Engineer: The target is the EthD domain-containing protein from Auriculariales sp. MPI-PUGE-AT-0066: MPHVAYFVYPNTPGARFDIEYYNTTHFQLLESHWKHLGLESWSVTSFAGDASAPYVAMGTIVWKDEQSAKIAMTPENGFDKILGDIPNYTDIKPIAFAGPQTARSA

The starting nanobody, numbered sequentially along its chain, is: QVQLVESGGGLVQAGGSLRLSCAASGFTSDFYNMYWYRQAPGKEREWVAAIDFLEGRTEYADSVKGRFTISRDNAKNTVYLQMNSLKPEDTAVYYCYVYYRGEYWGQGTQVTVSA

Predicted structure:
């Protein structure tokens, strides 16, 4: 069962969020560490066009299963390098959560 | 300059308890996880416990689950390892570790558990 992690960035007035760095450099770093560890896909959603949205952006990461996600999110597999990159695009502390993807379309 | 300083090691009898501390200084943000590793004589360094900066989620090596507890005081930039039900096989030098734009290790603190 695919396992999905969400990293959401609260909409904080005046806070910096460099979406171009996030979309490219940050996720290239992430792929360089995780593409061989059951990573199936990732996506970024921007909410910057809606000033009333509770979040400015969201990263979504999909692994083939929960065990793959657990293995990827360890110091041996670059998790800390990925987290340590956050100040390069934002000062916003993300909220993170994950769970099984129980349904999807083909 | 970034520094990690461990303390709290010592000699204890099997079944006893110790609490290790690791004080962190010189970091420019708190966007980093904190870890405990240990190294027994003649062995490779092994991971023991982790606490993340996001929601303070904790993870443990199987050999210490249920006996060790990691915690973090962000106001003091300090991580703790509460070690209960100690066994002779827990004897090692314990290191705290942070990755934050580079690897940082403390000097280590010796834990010795006598039978």
């Amino acid at each position: 069962m695919p396992h999905v992690a969400y990293f959401v960035y609260p909409n904080t007035p005046g806070a910096r969020f460099d979406i171009e760095y996030y979309n490219t450099t940050h996720f290239q770093l992430l792929e360089s560490h995780w593409k061989h560890l059951g990573l199936e896909s990732w996506s970024v959603t921007s909410f910057a066009g809606d000033a009333s949205a509770p979040y400015v952006a969201m990263g979504t990461i999909v692994w083939k299963d929960e065990q793959s996600a657990k293995i990827a999110m360890t110091p041996e597999n670059g998790f800390d390098k990925i987290l340590g990159d956050i100040p390069n695009y934002t000062d916003i502390k993300p909220i993170a959560f994950a769970g099984p993807q129980t349904a999807r379309s083909a | 300059q970034v520094q990690l300083v461990e303390s709290g090691g010592g000699l204890v009898q099997a079944g006893g308890s110790l609490r290790l501390s690791c004080a962190a200084s010189g970091f420019t943000s708190d966007f980093y996880n904190m870890y405990w590793y240990r190294q027994a004589p003649g062995k490779e360094r092994e991971w023991v416990a982790a606490i993340d900066f996001l929601e303070g989620r904790t993870e443990y090596a199987d050999s210490v689950k249920g006996r060790f507890t990691i915690s973090r005081d962000n106001a003091k930039n300090t991580v703790y390892l509460q070690m209960n039900s100690l066994k002779p096989e827990d004897t090692a030098v314990y290191y705290c570790y942070v990755y934050y734009r580079g690897e940082y290790w403390g000097q280590g603190t010796q834990v010795t558990v006598s039978a």

Analyst: All structures and binding effects discussed here are computed predictions, not measurements.

Engineer: Is it true that F53→Y, in the binder's CDR2, would leave binding unaffected?

Analyst: No, predicted binding drops. F53 lies against the target's L83 and K93 and makes a backbone hydrogen bond to K93. Tyrosine adds only a hydroxyl, yet the variant has no reliable placement, so the contacts cannot explain the loss. The starting sequence remains the working design.

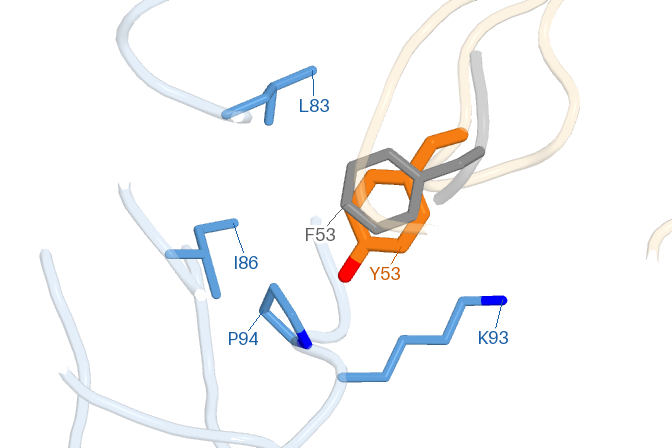
F53→Y beside the target's L83, I86, K93 and P94, with the old side chain gray, the new one orange and target residues blue. Dashes in these pictures mark polar contacts in a single prediction; the description keeps to bonds found in a majority of the models.

Engineer: How does a variant with S29→L in CDR1 and Y99→Q in CDR3 compare with the working design?

Analyst: It is predicted to bind more weakly. S29 only grazes the target's P87, while Y99 rests on D80 and K81 in a target helix. Glutamine gives up the ring and leucine adds bulk, but the complex is too uncertain to blame either. Neither is kept.

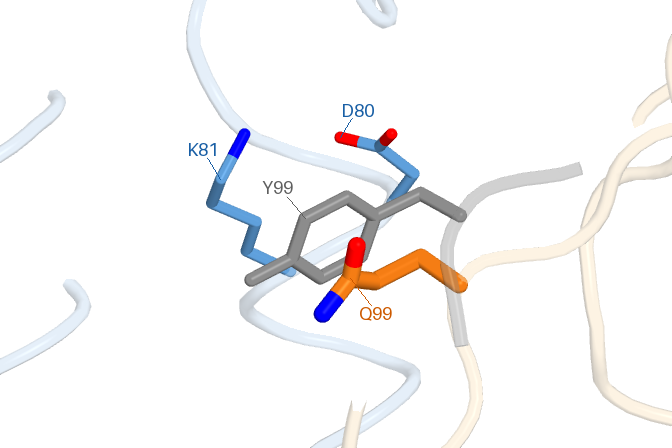
Y99→Q with the target's D80 and K81.

Engineer: Suppose I claim that F31→S and Y35→R in CDR1, with L54→S in CDR2, make a better binder. Do you agree?

Analyst: I disagree; the prediction is worse, and we keep none of them. F31 spans the target's I86, P87, D91, I92 and K93, and L54 covers P94. Y35 touches P75 and hydrogen-bonds to D80. The serines remove much nonpolar surface, a plausible cost, though no dependable pose emerges to confirm it.

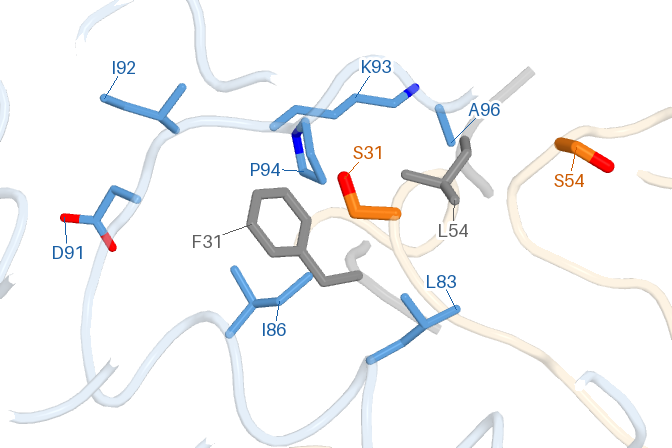
F31→S and L54→S near the target's L83, I86, D91, I92, K93, P94 and A96.

Engineer: Would Y35→F together with Y99→F leave binding unchanged?

Analyst: No, it is expected to fall, so the working design stays. Both rings survive and both hydroxyls go. Phenylalanine cannot reproduce Y35's side-chain hydrogen bond to the target's D80, which may matter, but the variant's position is unresolved and the substitutions are not separated.

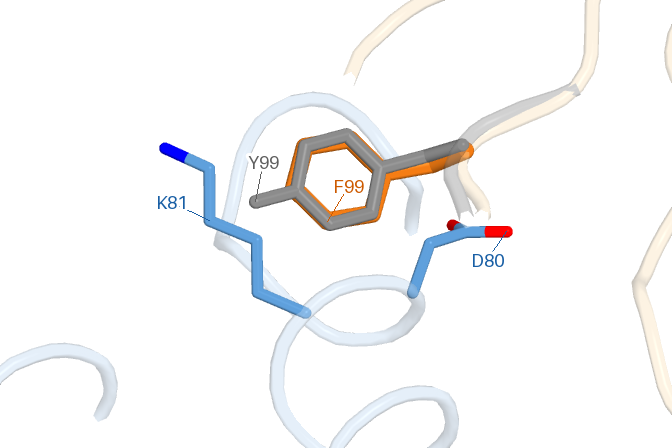
Y99→F by the target's D80 and K81, with the variant laid onto the earlier design's pose.

Engineer: Describe how Y35→F binds when combined with Y99→H and R101→T in CDR3.

Analyst: More weakly than the working design, by prediction. Position 35 again lacks a donor for the target's D80, and threonine is probably too short to copy R101's hydrogen bond to the target's N88. With no trustworthy arrangement to inspect, these are inferences. The variant is dropped.

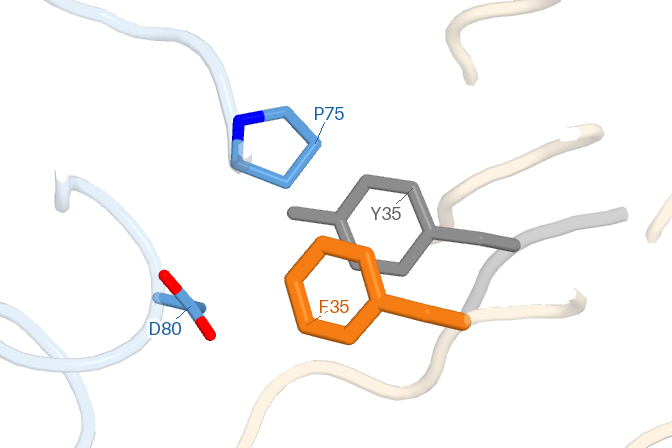
Y35→F with the target's P75 and D80.

Engineer: My next claim is that F31→M, F53→W and R101→L improve binding. Agree or disagree?

Analyst: Disagree; modelled binding is worse, and the set is discarded. Methionine replaces a broadly contacting ring, tryptophan needs more room by the target's L83 and K93, and leucine has no polar group for N88. The model cannot place this variant with confidence, leaving the cause open.

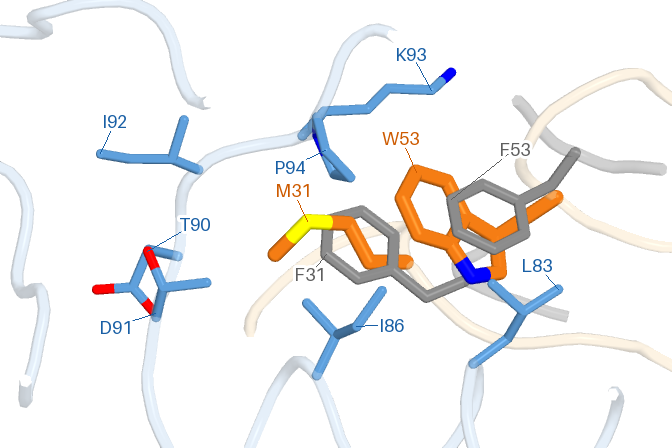
F31→M and F53→W among the target's L83, I86, T90, D91, I92, K93 and P94.

Engineer: Is binding indifferent to F53→G plus L54→G?

Analyst: No, it is predicted to weaken, so we retain the starting sequence. Glycines strip away the side chains covering the target's L83, K93 and P94, and they make a loop more flexible. Either effect could hurt, although the variant yields no clear binding geometry.

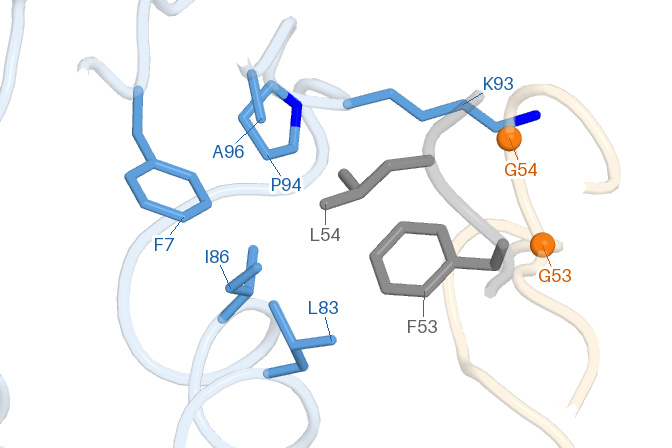
F53→G and L54→G facing the target's F7, L83, I86, K93, P94 and A96.

Engineer: How does F53→L with Y99→T and R101→Y compare?

Analyst: Its computed binding is weaker, and it is not carried forward. The rings that meet the target's L83 and K93 and its D80 and K81 give way to smaller side chains, while a ring replaces N88's flexible partner. The docking is too doubtful to say which matters.

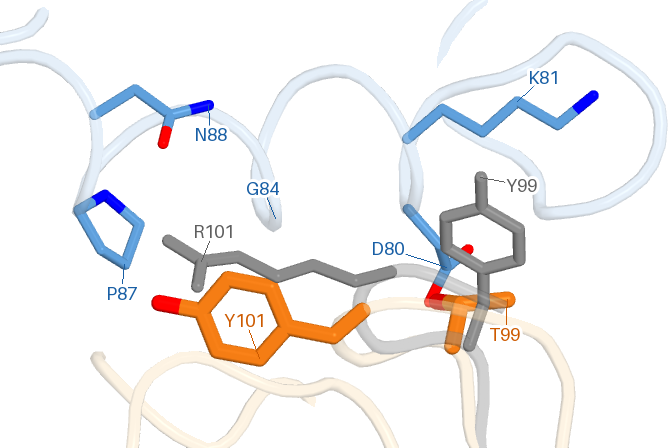
R101→Y and Y99→T near the target's D80, K81, G84, P87 and N88, with the variant laid onto the earlier design's pose.

Engineer: Take the claim that N33→M in CDR1, E59→W in CDR2 and R101→K give a better binder. Do you agree?

Analyst: I agree; it is predicted to bind better and becomes the working design. M33 trades asparagine's hydrogen bond to the target's D80 for contact with F79, D80 and L83. W59 covers the target's T74 and P75, where glutamate had no lasting contact. K101 lies along P87 and N88 and forms a backbone-to-backbone hydrogen bond with G84.

The pose also shifts: the binder's Y32 gains L83, I86 and K93, while F31 leaves I86, P87 and D91. Better coverage of nonpolar surface is a likely reason for the gain, but no single substitution can take the credit.

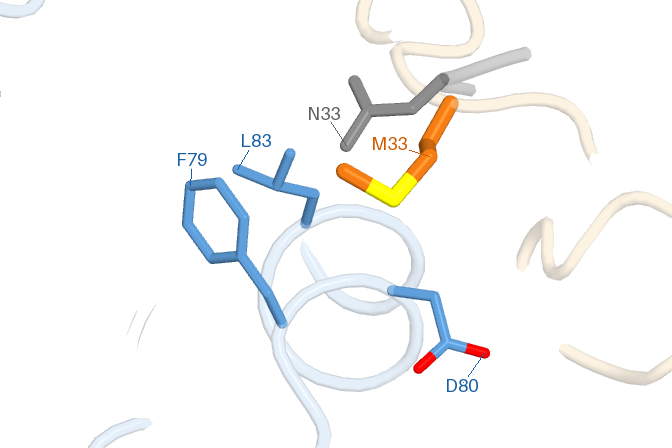
N33→M with the target's F79, D80 and L83.

Engineer: On that design, would Y35→H and F53→Y leave binding unaffected?

Analyst: No, predicted binding rises, and both join the working design. H35 keeps the hydrogen bond and contact with the target's D80, though not tyrosine's contact with P75. Position 53 now only brushes K93 with either ring, and the binder's Y32 loses P94. These contacts do not explain the gain. F53→Y hurt the starting design on its own, so its effect may depend on the pose, or H35 may outweigh it.

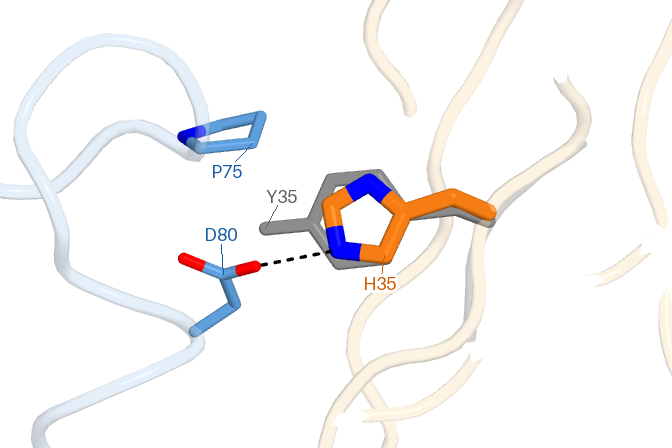
Y35→H with the target's P75 and D80.

Engineer: Describe how the Y99→S variant binds relative to the working design.

Analyst: About equally in the prediction, so Y99 stays. Serine still touches the target's K81 but loses G84. Meanwhile the binder's Y97 gains a hydrogen bond to K81, and Y32 regains P94. Those may compensate, and the ring at 99 appears dispensable in this pose.

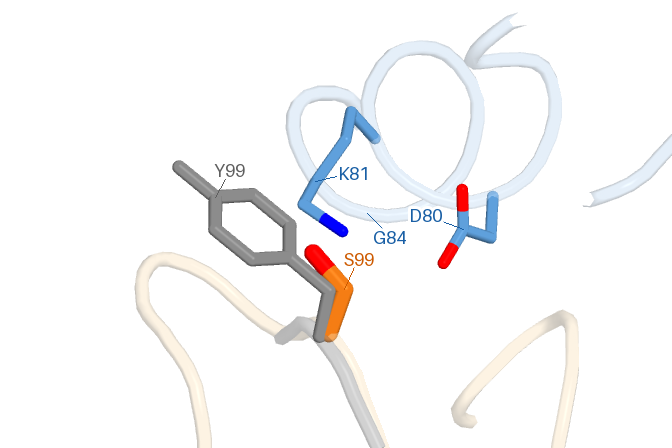
Y99→S with the target's D80, K81 and G84.

Engineer: Claim: A50→F with W59→L, both in CDR2, binds better. Agree or disagree?

Analyst: Disagree; it is expected to bind worse, and neither is adopted. F50 touches the target's P75, as alanine already does, while L59 loses tryptophan's hold on T74 and P75. The binder's R57 gains a hydrogen bond to the backbone of the target's M73, but H35 lies less snugly against D80. That target loop may need a broad ring at 59, though crowding from F50 could also contribute.

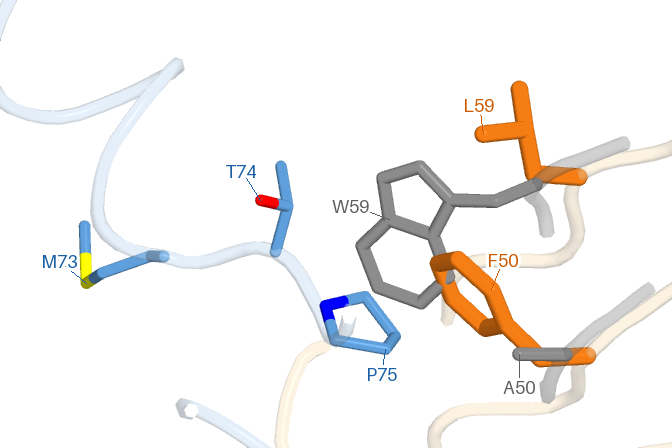
W59→L and A50→F by the target's M73, T74 and P75.

Engineer: Is it true that S29→K, M33→R and Y53→W would make no difference?

Analyst: No, predicted binding falls sharply, and the working design stands. S29 sits against the target's D91, M33 against P75, F79 and D80, and Y53 at the edge of K93. Positive charges might seem to suit those aspartates, but arginine would put one beside nonpolar P75 and F79. That is only a suspicion, since the variant settles into no credible pose.

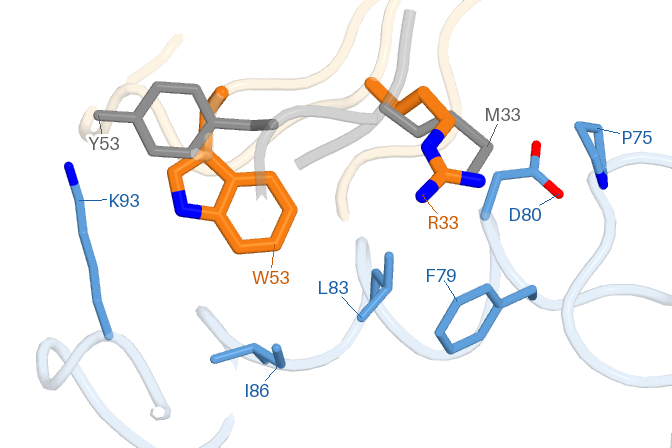
M33→R and Y53→W near the target's P75, F79, D80, L83, I86 and K93.

Engineer: How does D30→P, in CDR1, compare with the working design?

Analyst: It is predicted to bind more tightly, and we carry it forward. Aspartate only skims the target's K93, whereas proline rests against D91. The binder's S29 also gains P87, Y32 gains P94, and Y53 makes a backbone hydrogen bond to K93. As the only substitution, it earns the credit. Proline may steady the loop, and it removes a negative charge near D91.

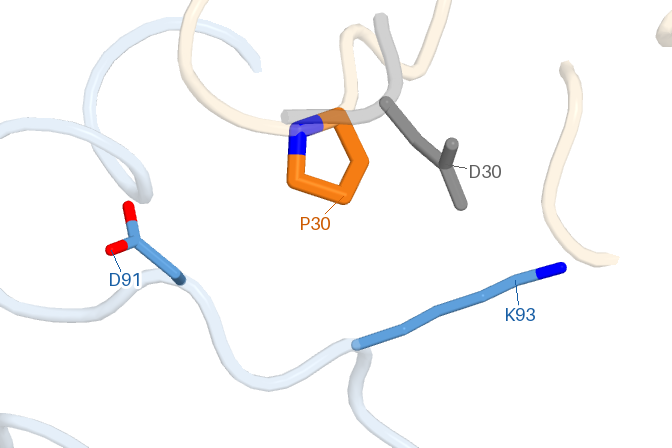
D30→P with the target's D91 and K93.

Engineer: Suppose I say H35→S makes a better binder. Do you agree?

Analyst: No, the computed binding is worse, so H35 stays. In the working design, histidine touches the target's P75 and D80 and hydrogen-bonds to D80. Serine keeps no stable contact. The binder's W47 picks up P75, but S29 loses P87. Serine's hydroxyl is apparently too far from D80, suggesting that this position needs reach as well as a donor.

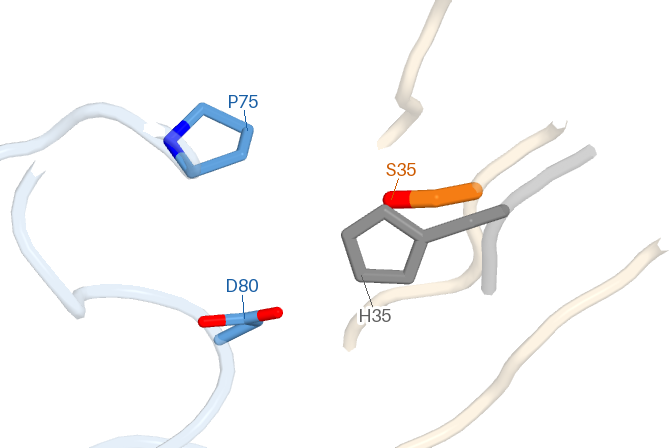
H35→S with the target's P75 and D80.

Engineer: Would Y53→D with W59→Y leave binding unaffected?

Analyst: Yes, essentially unaffected in the model, so the working design is unchanged. D53 keeps the backbone hydrogen bond to the target's K93 and adds a salt bridge with it. Y59 covers T74 and P75 as tryptophan does, although the binder's A50 loses P75. Both may be tolerated, or a gain may cancel a loss. An added salt bridge does not guarantee improvement.

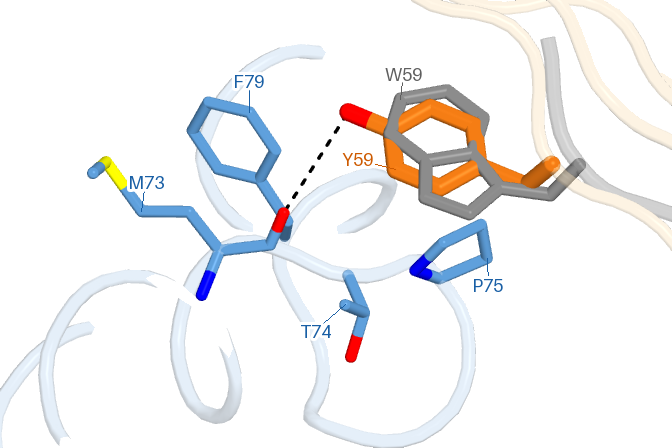
W59→Y by the target's M73, T74, P75 and F79.

Engineer: Describe how F31→M with E55→K, in CDR2, binds against the working design.

Analyst: More tightly, according to the prediction, and both are kept. Position 31 has no persistent target contact with either side chain. K55 lies against A96 on a target strand, which glutamate hardly reaches. The binder's Y53 also settles against K93, and R57 against F79. Lysine's long hydrocarbon stem may help seat CDR2, but an indirect effect of M31 cannot be excluded.

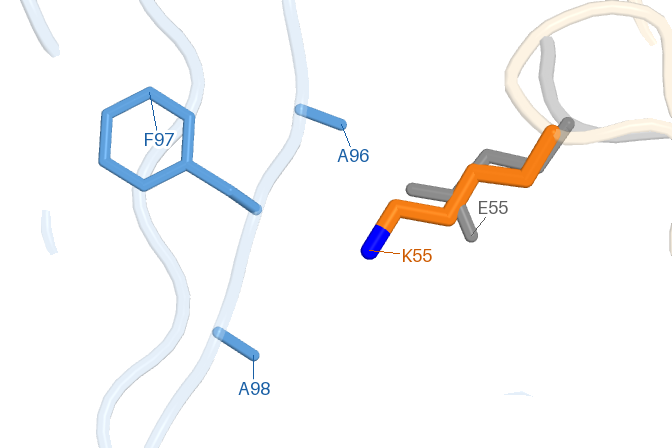
E55→K with the target's A96, F97 and A98.

Engineer: Which design is best overall?

Analyst: That last variant, which has a confidently modelled interface and is predicted to bind far better than the start. It carries D30→P, F31→M, N33→M, Y35→H, F53→Y, E55→K, E59→W and R101→K: QVQLVESGGGLVQAGGSLRLSCAASGFTSPMYMMHWYRQAPGKEREWVAAIDYLKGRTWYADSVKGRFTISRDNAKNTVYLQMNSLKPEDTAVYYCYVYYKGEYWGQGTQVTVSA

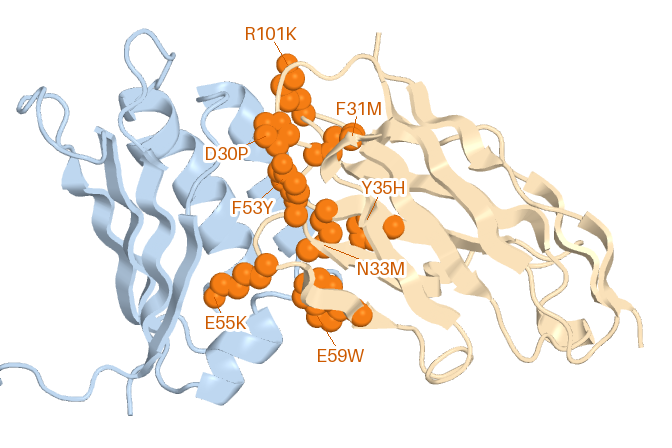
The whole final complex, with the target pale blue, the binder pale orange and side chains that differ from the start as orange spheres.

Engineer: What does this target want from a binder?

Analyst: The predictions favor broad nonpolar coverage around a hydrogen bond to the target's D80. That bond calls for a donor with reach at binder position 35, such as histidine. Beside it, flexible, nonpolar M33 covers the target's P75, F79 and D80, and an aromatic at 59, tryptophan or tyrosine, covers T74 and P75.

The binder's Y32 and L54 supply a ring and an aliphatic side chain for the target's L83, K93 and P94. Lysines at 55 and 101 lie along A96 and along P87 and N88, respectively. Proline is favored at 30, perhaps for loop shape, and neighboring S29 hydrogen-bonds to the target's D91. Positions 31 and 99 appear more forgiving in the shifted pose.

The predictions argue against serine at 35. Less certainly, because these came with other substitutions, they also disfavor phenylalanine or arginine at 35, arginine at 33, leucine at 59, and stripping the side chains from 53 and 54.